# Fitting an antibody to the helical face of a bacterial dehydratase

A phenylalanine sits just before the end of the chain in 4a-hydroxytetrahydrobiopterin dehydratase from Bacillales. With the leucine beside it, it makes a greasy patch on a mostly helical surface dotted with charges. This is our target site, and the binder is an antibody Fv, the paired variable domains of a heavy chain (HC) and a light chain (LC).

Target sequence: MEDVKVQAEKMDGWSVENEVVIRKFKFVKYLDGISFAEKIGTYAESVQHHPFISIDYTTVTVSWTTHSKNALTEKDIAAAKACNNLYRLFN

Starting antibody: VH: QVQLVQSGAEVKKPGASVKVSCKAFGYSFLFHRMHWVRQAPGQGLEWVGWIVPRFGRTNYAQKFQGRVTMTRDTSISTAYMELSRLRSDDTAVYYCARGGEYDPAIDIWGQGTMVTVSS VL: DIQMTQSPSSVSASVGDRVTIACRASESIDDSLNWYQQRPGKAPQLLIYAADSLQSGVPSRFSGSGSGTDFTLTINSLQPEDFATYYCQQDYKAPLTFGGGTKLEIK

Structure prediction before any mutation:
């Protein structure tokens, strides 16, 4: 396995800041952003690993970190990839 | 129960077209890509393309570009693949198959539709 | 296009054996590698996704490993129902491509 930091820097659309990966997702319709956030929530519950989600009109910002480690882990990488795959179904 | 049910076997002559249907049950049709994959008798698997059901956006393998059209009817959760200008080497089982929401892997396959092209 | 090369094309083994099947990508696909089992006359079934993640309902005797270009499917303690054809497949980028398959036969 590649180092988590290296993996984080490769992920399409995500930025790495202070052991957090962050991405803004843009939508045409407000309710698509709500639906996206709900599906991210469903993923988070299934893996018991939860993001910060902010919704500002048609922009949804999602950030992942592993609070128990105060660092990025493989859980954050997997979660970010899941968000990317999900987002492709909205555009 | 999640499943994909395809239309029945078809026998066609060279030059004709075929349209195979794939009805989805037990899951949210709009939020999974639908793939089409074929397998000639005794041969391996060959990806034909995918459709994003929500928008109807498609991606086709280059060898089928210009001959294949993938569509869907969201009101009945059904995907379609139409292949035109058929030739004998299009004889194959055609599968529809669903991709995942969070991981793209194809996780559910239809039962397959045999399409035979002969003179 | 990313070419997927499987080896061997066929393997003969006995119930209880351990079998490994190799898959090589023509360029790096990170961990975007899936394994499928296909029994005669049936549709393929997903075994492993993302190189090493076991699909729900698949027995733990199946495992996957690898990243980049070299990947392996391992079946520990073969069972009679495991005699089938196995395909690797990349979903890193379109067009999606499959390996040529590995037929696992009873010895």
């Amino acid at each position: 396995m590649e180092d988590v930091k290296v993996q984080a820097e490769k992920m399409d659309g995500w930025s790495v800041e202070n052991e957090v990966v962050i991405r803004k997702f843009k939508f045409v319709k407000y309710l698509d952003g709500i639906s996206f956030a709900e599906k991210i929530g469903t993923y988070a519950e299934s893996v018991q690993h939860h993001p910060f989600i902010s919704i500002d009109y048609t922009t949804v910002t999602v950030s992942w970190t592993t609070h128990s480690k105060n660092a990025l882990t493989e859980k954050d990488i997997a979660a970010a990839k899941a968000c990317n795959n999900l987002y492709r179904l909205f555009n | 129960q999640v499943q994909l049910v395809q239309s029945g076997a078809e026998v066609k002559k060279p030059g004709a077209s075929v349209k195979v249907s794939c009805k989805a049950f037990g899951y949210s049709f709009l939020f999974h890509r639908m793939h089409w994959v074929r397998q000639a008798p005794g041969q391996g698997l060959e990806w034909v393309g995918w459709i994003v059901p929500r928008f109807g956006r498609t991606n086709y393998a280059q060898k089928f570009q210009g001959r294949v059209t993938m569509t869907r009817d969201t009101s009945i959760s059904t995907a379609y693949m139409e292949l035109s200008r058929l030739r004998s080497d299009d004889t194959a089982v055609y599968y529809c198959a669903r991709g995942g929401e969070y991981d793209p892997a194809i996780d559910i396959w239809g039962q397959g539709t045999m399409v035979t092209v002969s003179s | 296009d990313i070419q997927m090369t499987q080896s061997p094309s066929s393997v003969s083994a006995s119930v209880g054996d351990r079998v490994t099947i190799a898959c090589r990508a023509s360029e790096s696909i990170d961990d975007s590698l899936n394994w499928y089992q296909q029994r005669p006359g049936k549709a393929p079934q997903l075994l492993i996704y993302a190189a090493d993640s076991l699909q729900s309902g698949v027995p733990s005797r199946f495992s996957g490993s690898g990243s980049g270009t070299d990947f392996t499917l391992t079946i520990n303690s073969l069972q009679p129902e495991d005699f089938a054809t196995y395909y690797c497949q990349q979903d890193y980028k379109a067009p999606l491509t499959f390996g040529g398959g590995t037929k696992l036969e009873i010895k």

All structures and binding effects here are model predictions, so experiments might tell a different story. Residues are numbered sequentially along each chain, not by an antibody scheme. Antibody residues carry HC or LC, and unlabelled ones belong to the target.

At the start, HC Phe31 and HC Phe55 rest against Phe90, while HC Tyr102 lies among Lys39, Tyr43, Ala82 and Leu86. Salt bridges join HC Arg54 to Asp32, HC Glu101 to Lys39, and LC Asp31 to Lys81. Each mutant is built on the best design so far and compared with it.

## The salt bridges to Lys81 and Asp32

According to the structural model, LC D31N sharply decreases binding. Asparagine has nearly the shape of LC Asp31 but lacks the charge that pairs with Lys81, and the antibody can no longer be placed reliably on the target. That suggests the charge matters in the starting design.

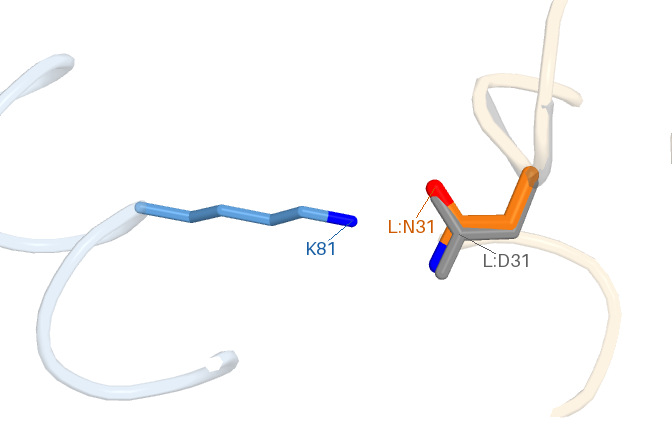
LC D31N is overlaid on the earlier pose beside Lys81, with the old side chain in gray, the new one in orange and the target residue in blue. Dashes in these pictures mark polar contacts in a single prediction; a bond that most other predictions lack is treated as absent in the text.

The predicted effect of HC R54H on binding is detrimental. The salt bridge to Asp32 dwindles to a glancing contact, probably because histidine is shorter and mostly uncharged. Elsewhere, backbone hydrogen bonding to Asn85 passes from HC Gly100 and HC Glu101 to HC Tyr102.

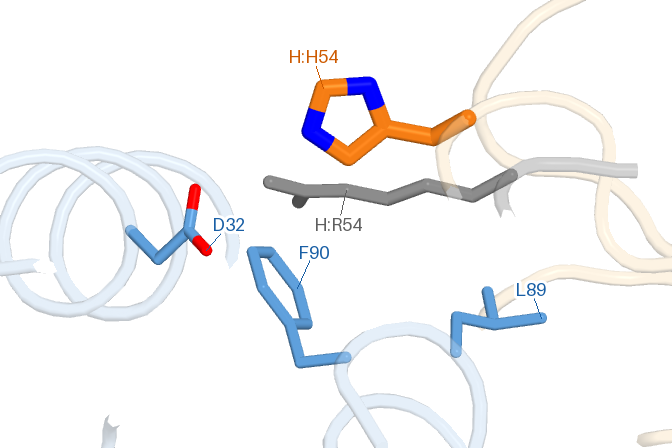
HC R54H is shown with Asp32, Leu89 and Phe90 of the target.

The HC R54Q mutant is expected to perform far worse than the best design so far. Glutamine is long and polar but offers Asp32 no positive charge. Losing the salt bridge is a plausible cause, though the modelled complex is too uncertain to inspect.

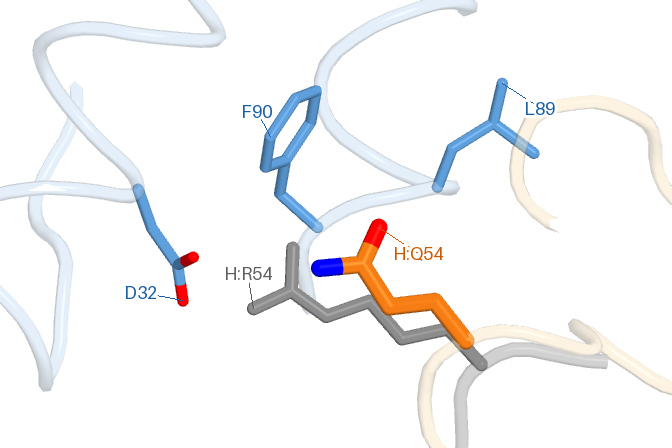
HC R54Q appears alongside the target's Asp32, Leu89 and Phe90.

## Around the target's C-terminus

In the model, HC H32Y greatly weakens binding. HC His32 only grazes Leu89, yet with tyrosine there, no dependable binding arrangement emerges. So slight a contact does not explain the loss; perhaps the larger ring disturbs the CDR-H1 loop.

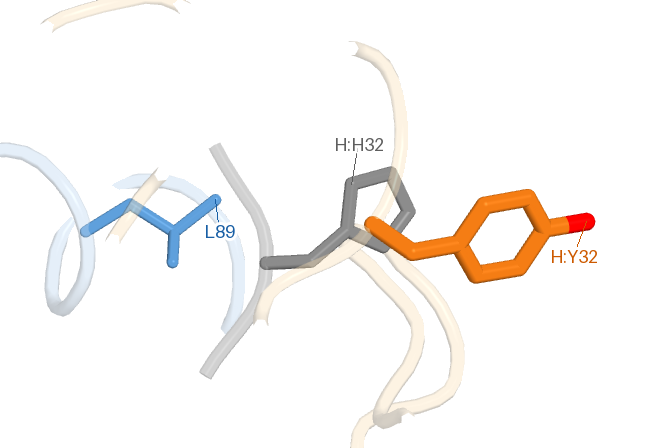
HC H32Y is drawn with the target's Leu89.

The computed effect of HC F55Y is strongly favorable. The ring keeps its place against Phe90 and Asn91 and now meets Val28, while the added hydroxyl hydrogen-bonds to Asp32. Next door, HC Arg54 gains a hydrogen bond to the Leu89 backbone and settles against Phe90. HC Arg57 loses its bond to the Arg88 backbone but leans on Asn91.

Tyrosine seems to suit a spot where a hydrophobic surface borders an acid, since it can engage both. This mutant becomes the best design so far.

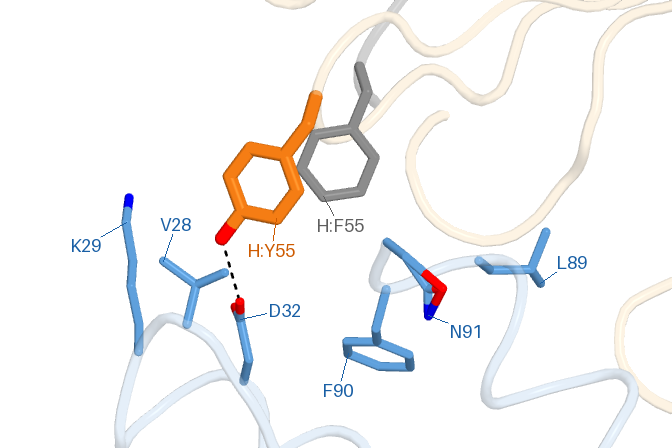
HC F55Y is shown among Val28, Lys29, Asp32, Leu89, Phe90 and Asn91 of the target.

Against the target, HC Y55S is predicted to do much worse than its tyrosine parent. Serine hydrogen-bonds to the Asn91 backbone, but the ring's packing and the bond to Asp32 are gone, as is the bond from HC Arg54 to Leu89. A hydroxyl is apparently of little use without a ring to position it.

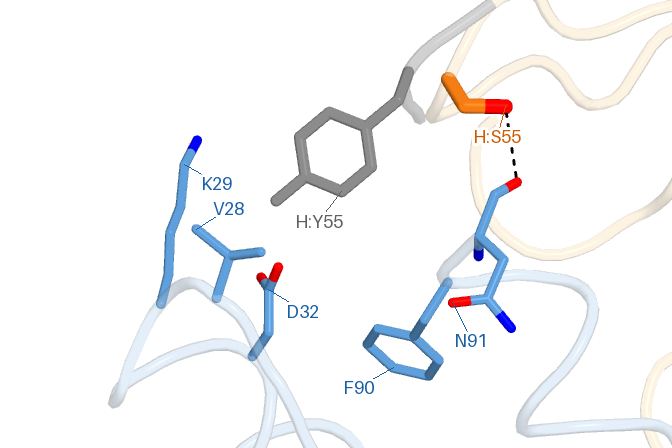
HC Y55S is shown with the target's Val28, Lys29, Asp32, Phe90 and Asn91.

The model indicates that HC R33E increases binding. HC Arg33 lies against Arg88, putting positive charges side by side, and glutamate turns that likely repulsion into a salt bridge. HC Arg57 also recovers its hydrogen bond to the Arg88 backbone. The mutation is carried forward with HC F55Y.

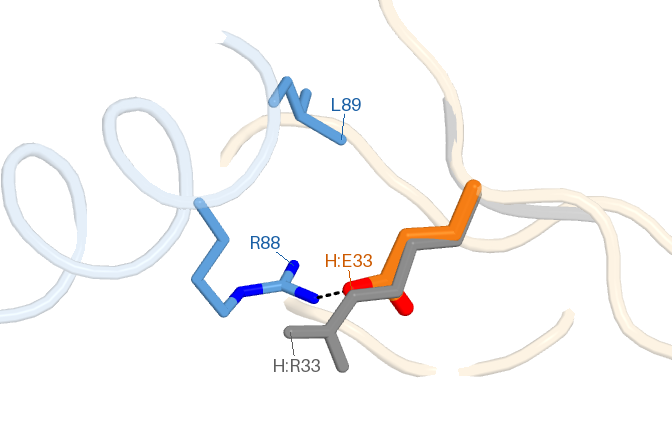
HC R33E appears beside Arg88 and Leu89 of the target.

The modelled effect of HC R54N is unfavorable. By now, HC Arg54 pairs with Asp32, bonds to the Leu89 backbone and lies against Phe90, whereas asparagine merely brushes these residues. As with histidine and glutamine, polarity seems a poor substitute for arginine's reach and charge.

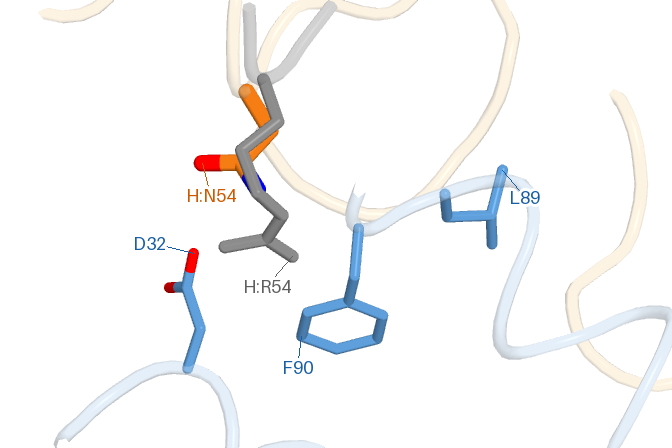
HC R54N is drawn with the target's Asp32, Leu89 and Phe90.

The HC R57G mutant is computed to fall far behind the best design so far. Removing the side chain ends its hydrogen bond to the Arg88 backbone and its contact with Asn91. The antibody also shifts, breaking the hydrogen bonds from HC Arg54 to Leu89, HC Tyr55 to Asp32, and HC Glu101 to Leu86. This arginine may hold the wider interface in register.

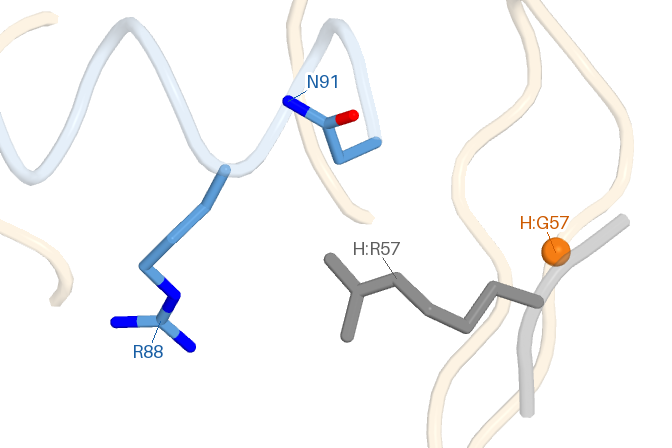
HC R57G is shown with Arg88 and Asn91 of the target.

According to the prediction, HC L30N decreases binding. Leucine and asparagine both just skim Leu89, so the contacts leave this result unexplained.

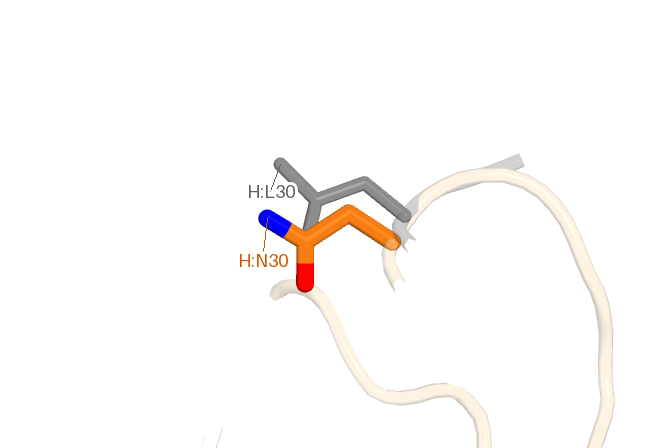
HC L30N is shown alone, with no target residue near enough to draw.

## Across the helices, from Tyr43 to Phe90

The predicted effect of HC Y102R is severely detrimental. HC Tyr102 nestles against Lys39, Tyr43, Ala82 and Leu86 and hydrogen-bonds to the Lys39 backbone. Arginine keeps only the Tyr43 contact and the backbone bond to Asn85, while adding a bond to Ser46. HC Glu101 trades its backbone bond with Leu86 for packing. A flexible, charged chain probably fills this largely nonpolar space less well than a flat ring.

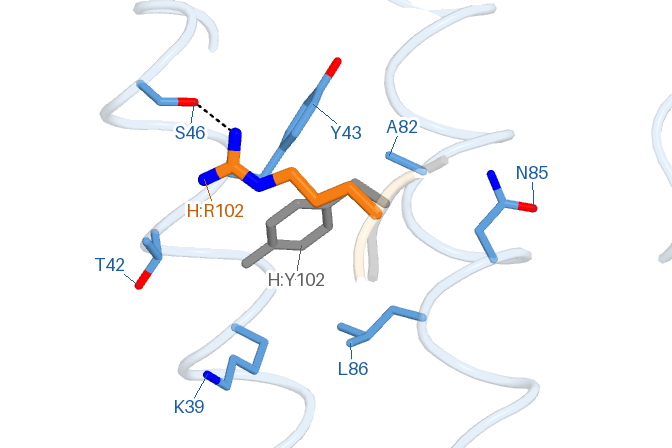
HC Y102R is shown among the target's Lys39, Thr42, Tyr43, Ser46, Ala82, Asn85 and Leu86.

HC L30K/F31Y/Y55V/G100L is expected to bind less well than the best design so far. HC Tyr31 preserves the packing against Lys39 and Phe90, HC Lys30 finds no lasting partner, and HC Leu100 grazes Arg88. HC Val55 retains only a faint touch on Asn91, and HC Arg54 loses its bond to Leu89, although HC Glu33 now contacts that leucine. The missing HC Tyr55 ring is a likely culprit, but the mutations cannot be judged separately.

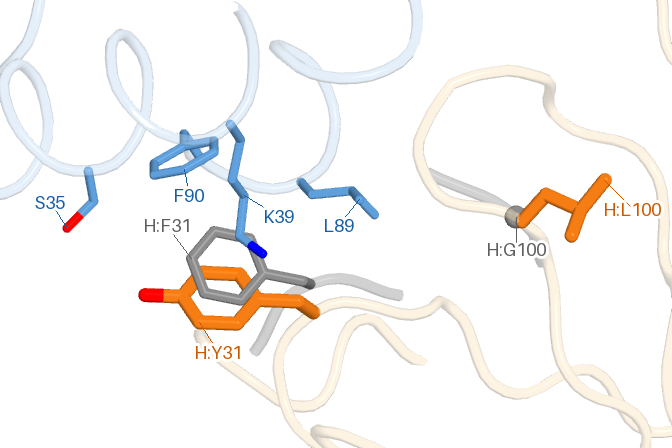
HC F31Y and HC G100L appear with Ser35, Lys39, Leu89 and Phe90 of the target.

In the structural model, HC R54I/R57E/E101V/Y102D reduces binding drastically. It removes the side chains that pair with Asp32 and Lys39, the arginine that holds the Arg88 backbone, and the ring beside Tyr43. No credible complex results, and the blame cannot be pinned on any one change.

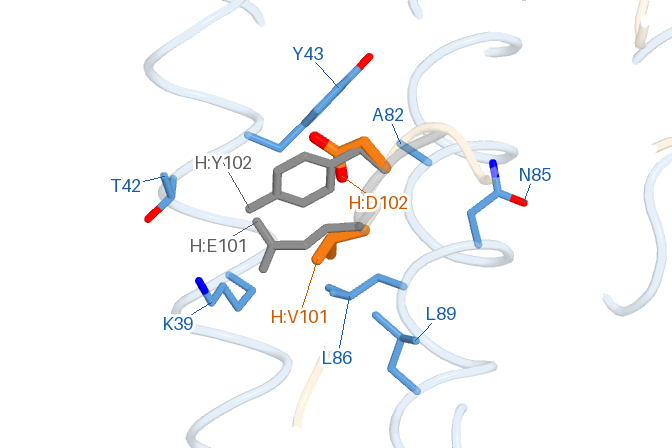
HC E101V and HC Y102D are overlaid on the earlier pose, near target residues including Lys39, Tyr43, Leu86 and Leu89.

The computed effect of HC R54H/Y55F together with LC S32D/Y92D is detrimental. HC His54 touches and hydrogen-bonds to Asp32 in place of the salt bridge, HC Phe55 gives up Val28 and Asp32, and HC Arg57 slips off Asn91. LC Asp32 gains a salt bridge to Lys81, while LC Asp92, like the tyrosine before it, makes no stable contact. HC Glu33 adds packing against Arg88 and Leu89, and the HC Gly100 backbone bonds to Arg88. These gains seem too small to cover the losses in CDR-H2.

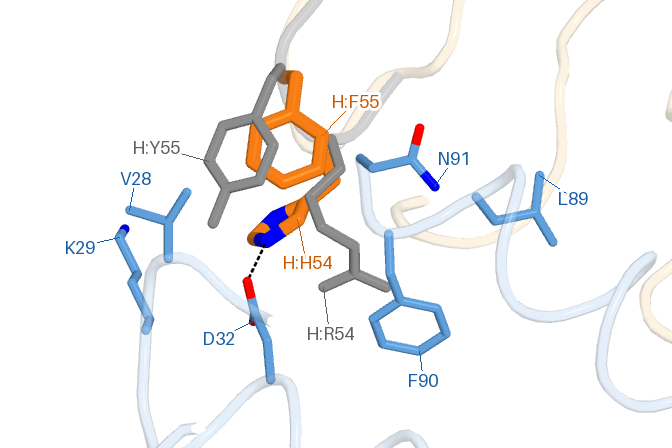
HC R54H and HC Y55F are drawn with the target's Val28, Lys29, Asp32, Leu89, Phe90 and Asn91.

The HC Y55N mutant is predicted to perform far worse than the best design so far. Asparagine loses Val28 and Asp32 and hardly reaches Phe90 and Asn91. HC Glu33 and HC Gly100 pick up the same contacts as in the previous mutant, without making up the difference. As with serine, a small polar group appears unable to stand in for the ring.

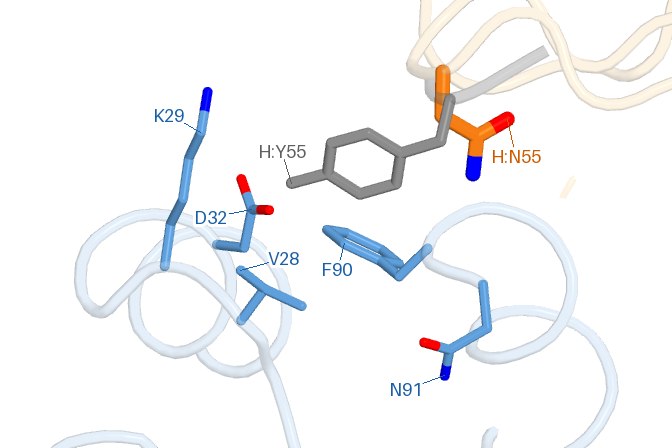
HC Y55N appears with Val28, Lys29, Asp32, Phe90 and Asn91 of the target.

By the model's account, HC F31R/V52Y/R54N/Y55M greatly decreases binding. Each of the original residues presses against Leu89 or Phe90, and without them the antibody has no well-defined position on the target. Disrupting the cover over this hydrophobic patch is a reasonable explanation, though the individual contributions are unknown.

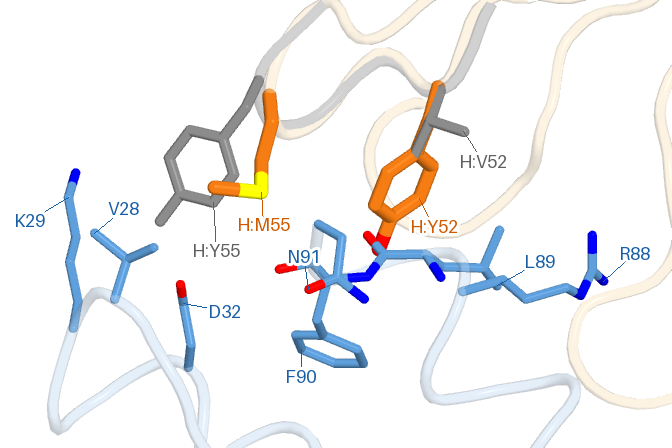
HC V52Y and HC Y55M are overlaid on the earlier pose, near target residues including Val28, Asp32, Leu89 and Phe90.

The predicted effect of HC S28D/E101M/D103N/P104K is favorable. HC Met101 gives up the salt bridge to Lys39 but still lies along that lysine and Leu89, and it adds packing against Leu86 while keeping their backbone hydrogen bond. HC Lys104 rests against Arg88, which proline only grazed, and HC Tyr55 gains contact with Lys29. Little changes at HC Asp28, still without a partner, or HC Asn103, still brushing Asn85.

Better nonpolar packing may outweigh the lost charge pair, but no single mutation can take the credit. The whole set is kept.

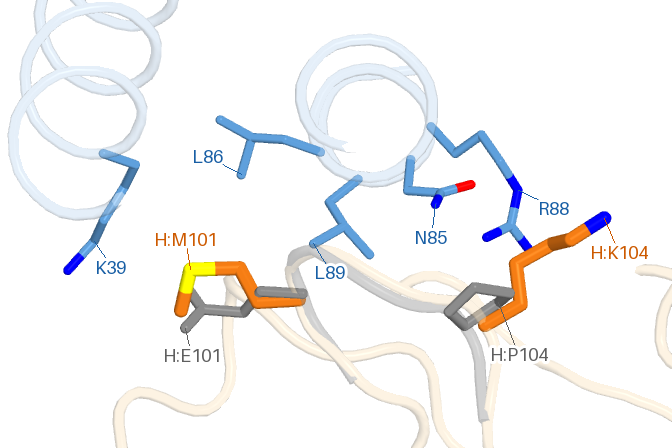
HC E101M and HC P104K are shown with the target's Lys39, Asn85, Leu86, Arg88 and Leu89.

## The interface as a whole

The best design overall carries HC S28D/R33E/F55Y/E101M/D103N/P104K and an unchanged LC. Its interface is modelled with confidence, and it is predicted to bind far better than the starting antibody.

Final antibody: VH: QVQLVQSGAEVKKPGASVKVSCKAFGYDFLFHEMHWVRQAPGQGLEWVGWIVPRYGRTNYAQKFQGRVTMTRDTSISTAYMELSRLRSDDTAVYYCARGGMYNKAIDIWGQGTMVTVSS VL: DIQMTQSPSSVSASVGDRVTIACRASESIDDSLNWYQQRPGKAPQLLIYAADSLQSGVPSRFSGSGSGTDFTLTINSLQPEDFATYYCQQDYKAPLTFGGGTKLEIK

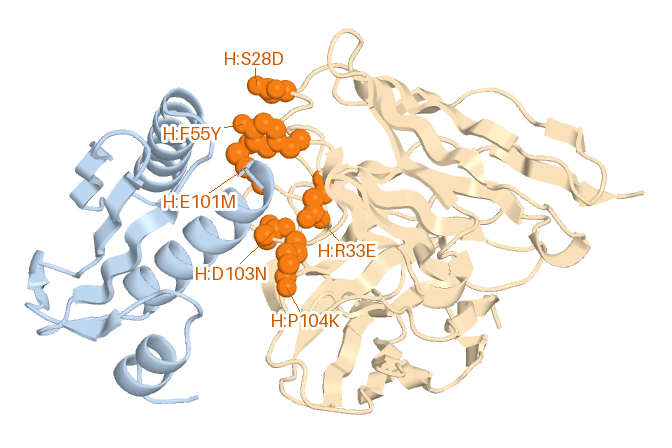
The whole complex is shown with the target in pale blue, the antibody in pale orange and the side chains that differ from the start as orange spheres.

The predictions favor a binder that covers the target's nonpolar surface with aromatic rings and satisfies the polar groups at its edges. Tyrosine does best at HC 55, where it spans Val28 and Phe90 and bonds to Asp32, and at HC 102, between Tyr43 and Leu86. HC Phe31 and HC Val52 complete the cover over Phe90 and Leu89, though neither is tested alone. Likewise, the long side chains of HC Met101 and HC Lys104 are supported only as part of a set.

Around that core, the predictions favor arginine at HC 54 for Asp32, arginine at HC 57 for the target's C-terminal backbone, and glutamate at HC 33 opposite Arg88. HC His32 and LC Asp31 also look worth keeping, even though neither is among the final model's main contacts. The changes to avoid are shrinking the ring at HC 55, putting a charge at HC 102, returning a positive charge to HC 33, and trading either CDR-H2 arginine for something shorter.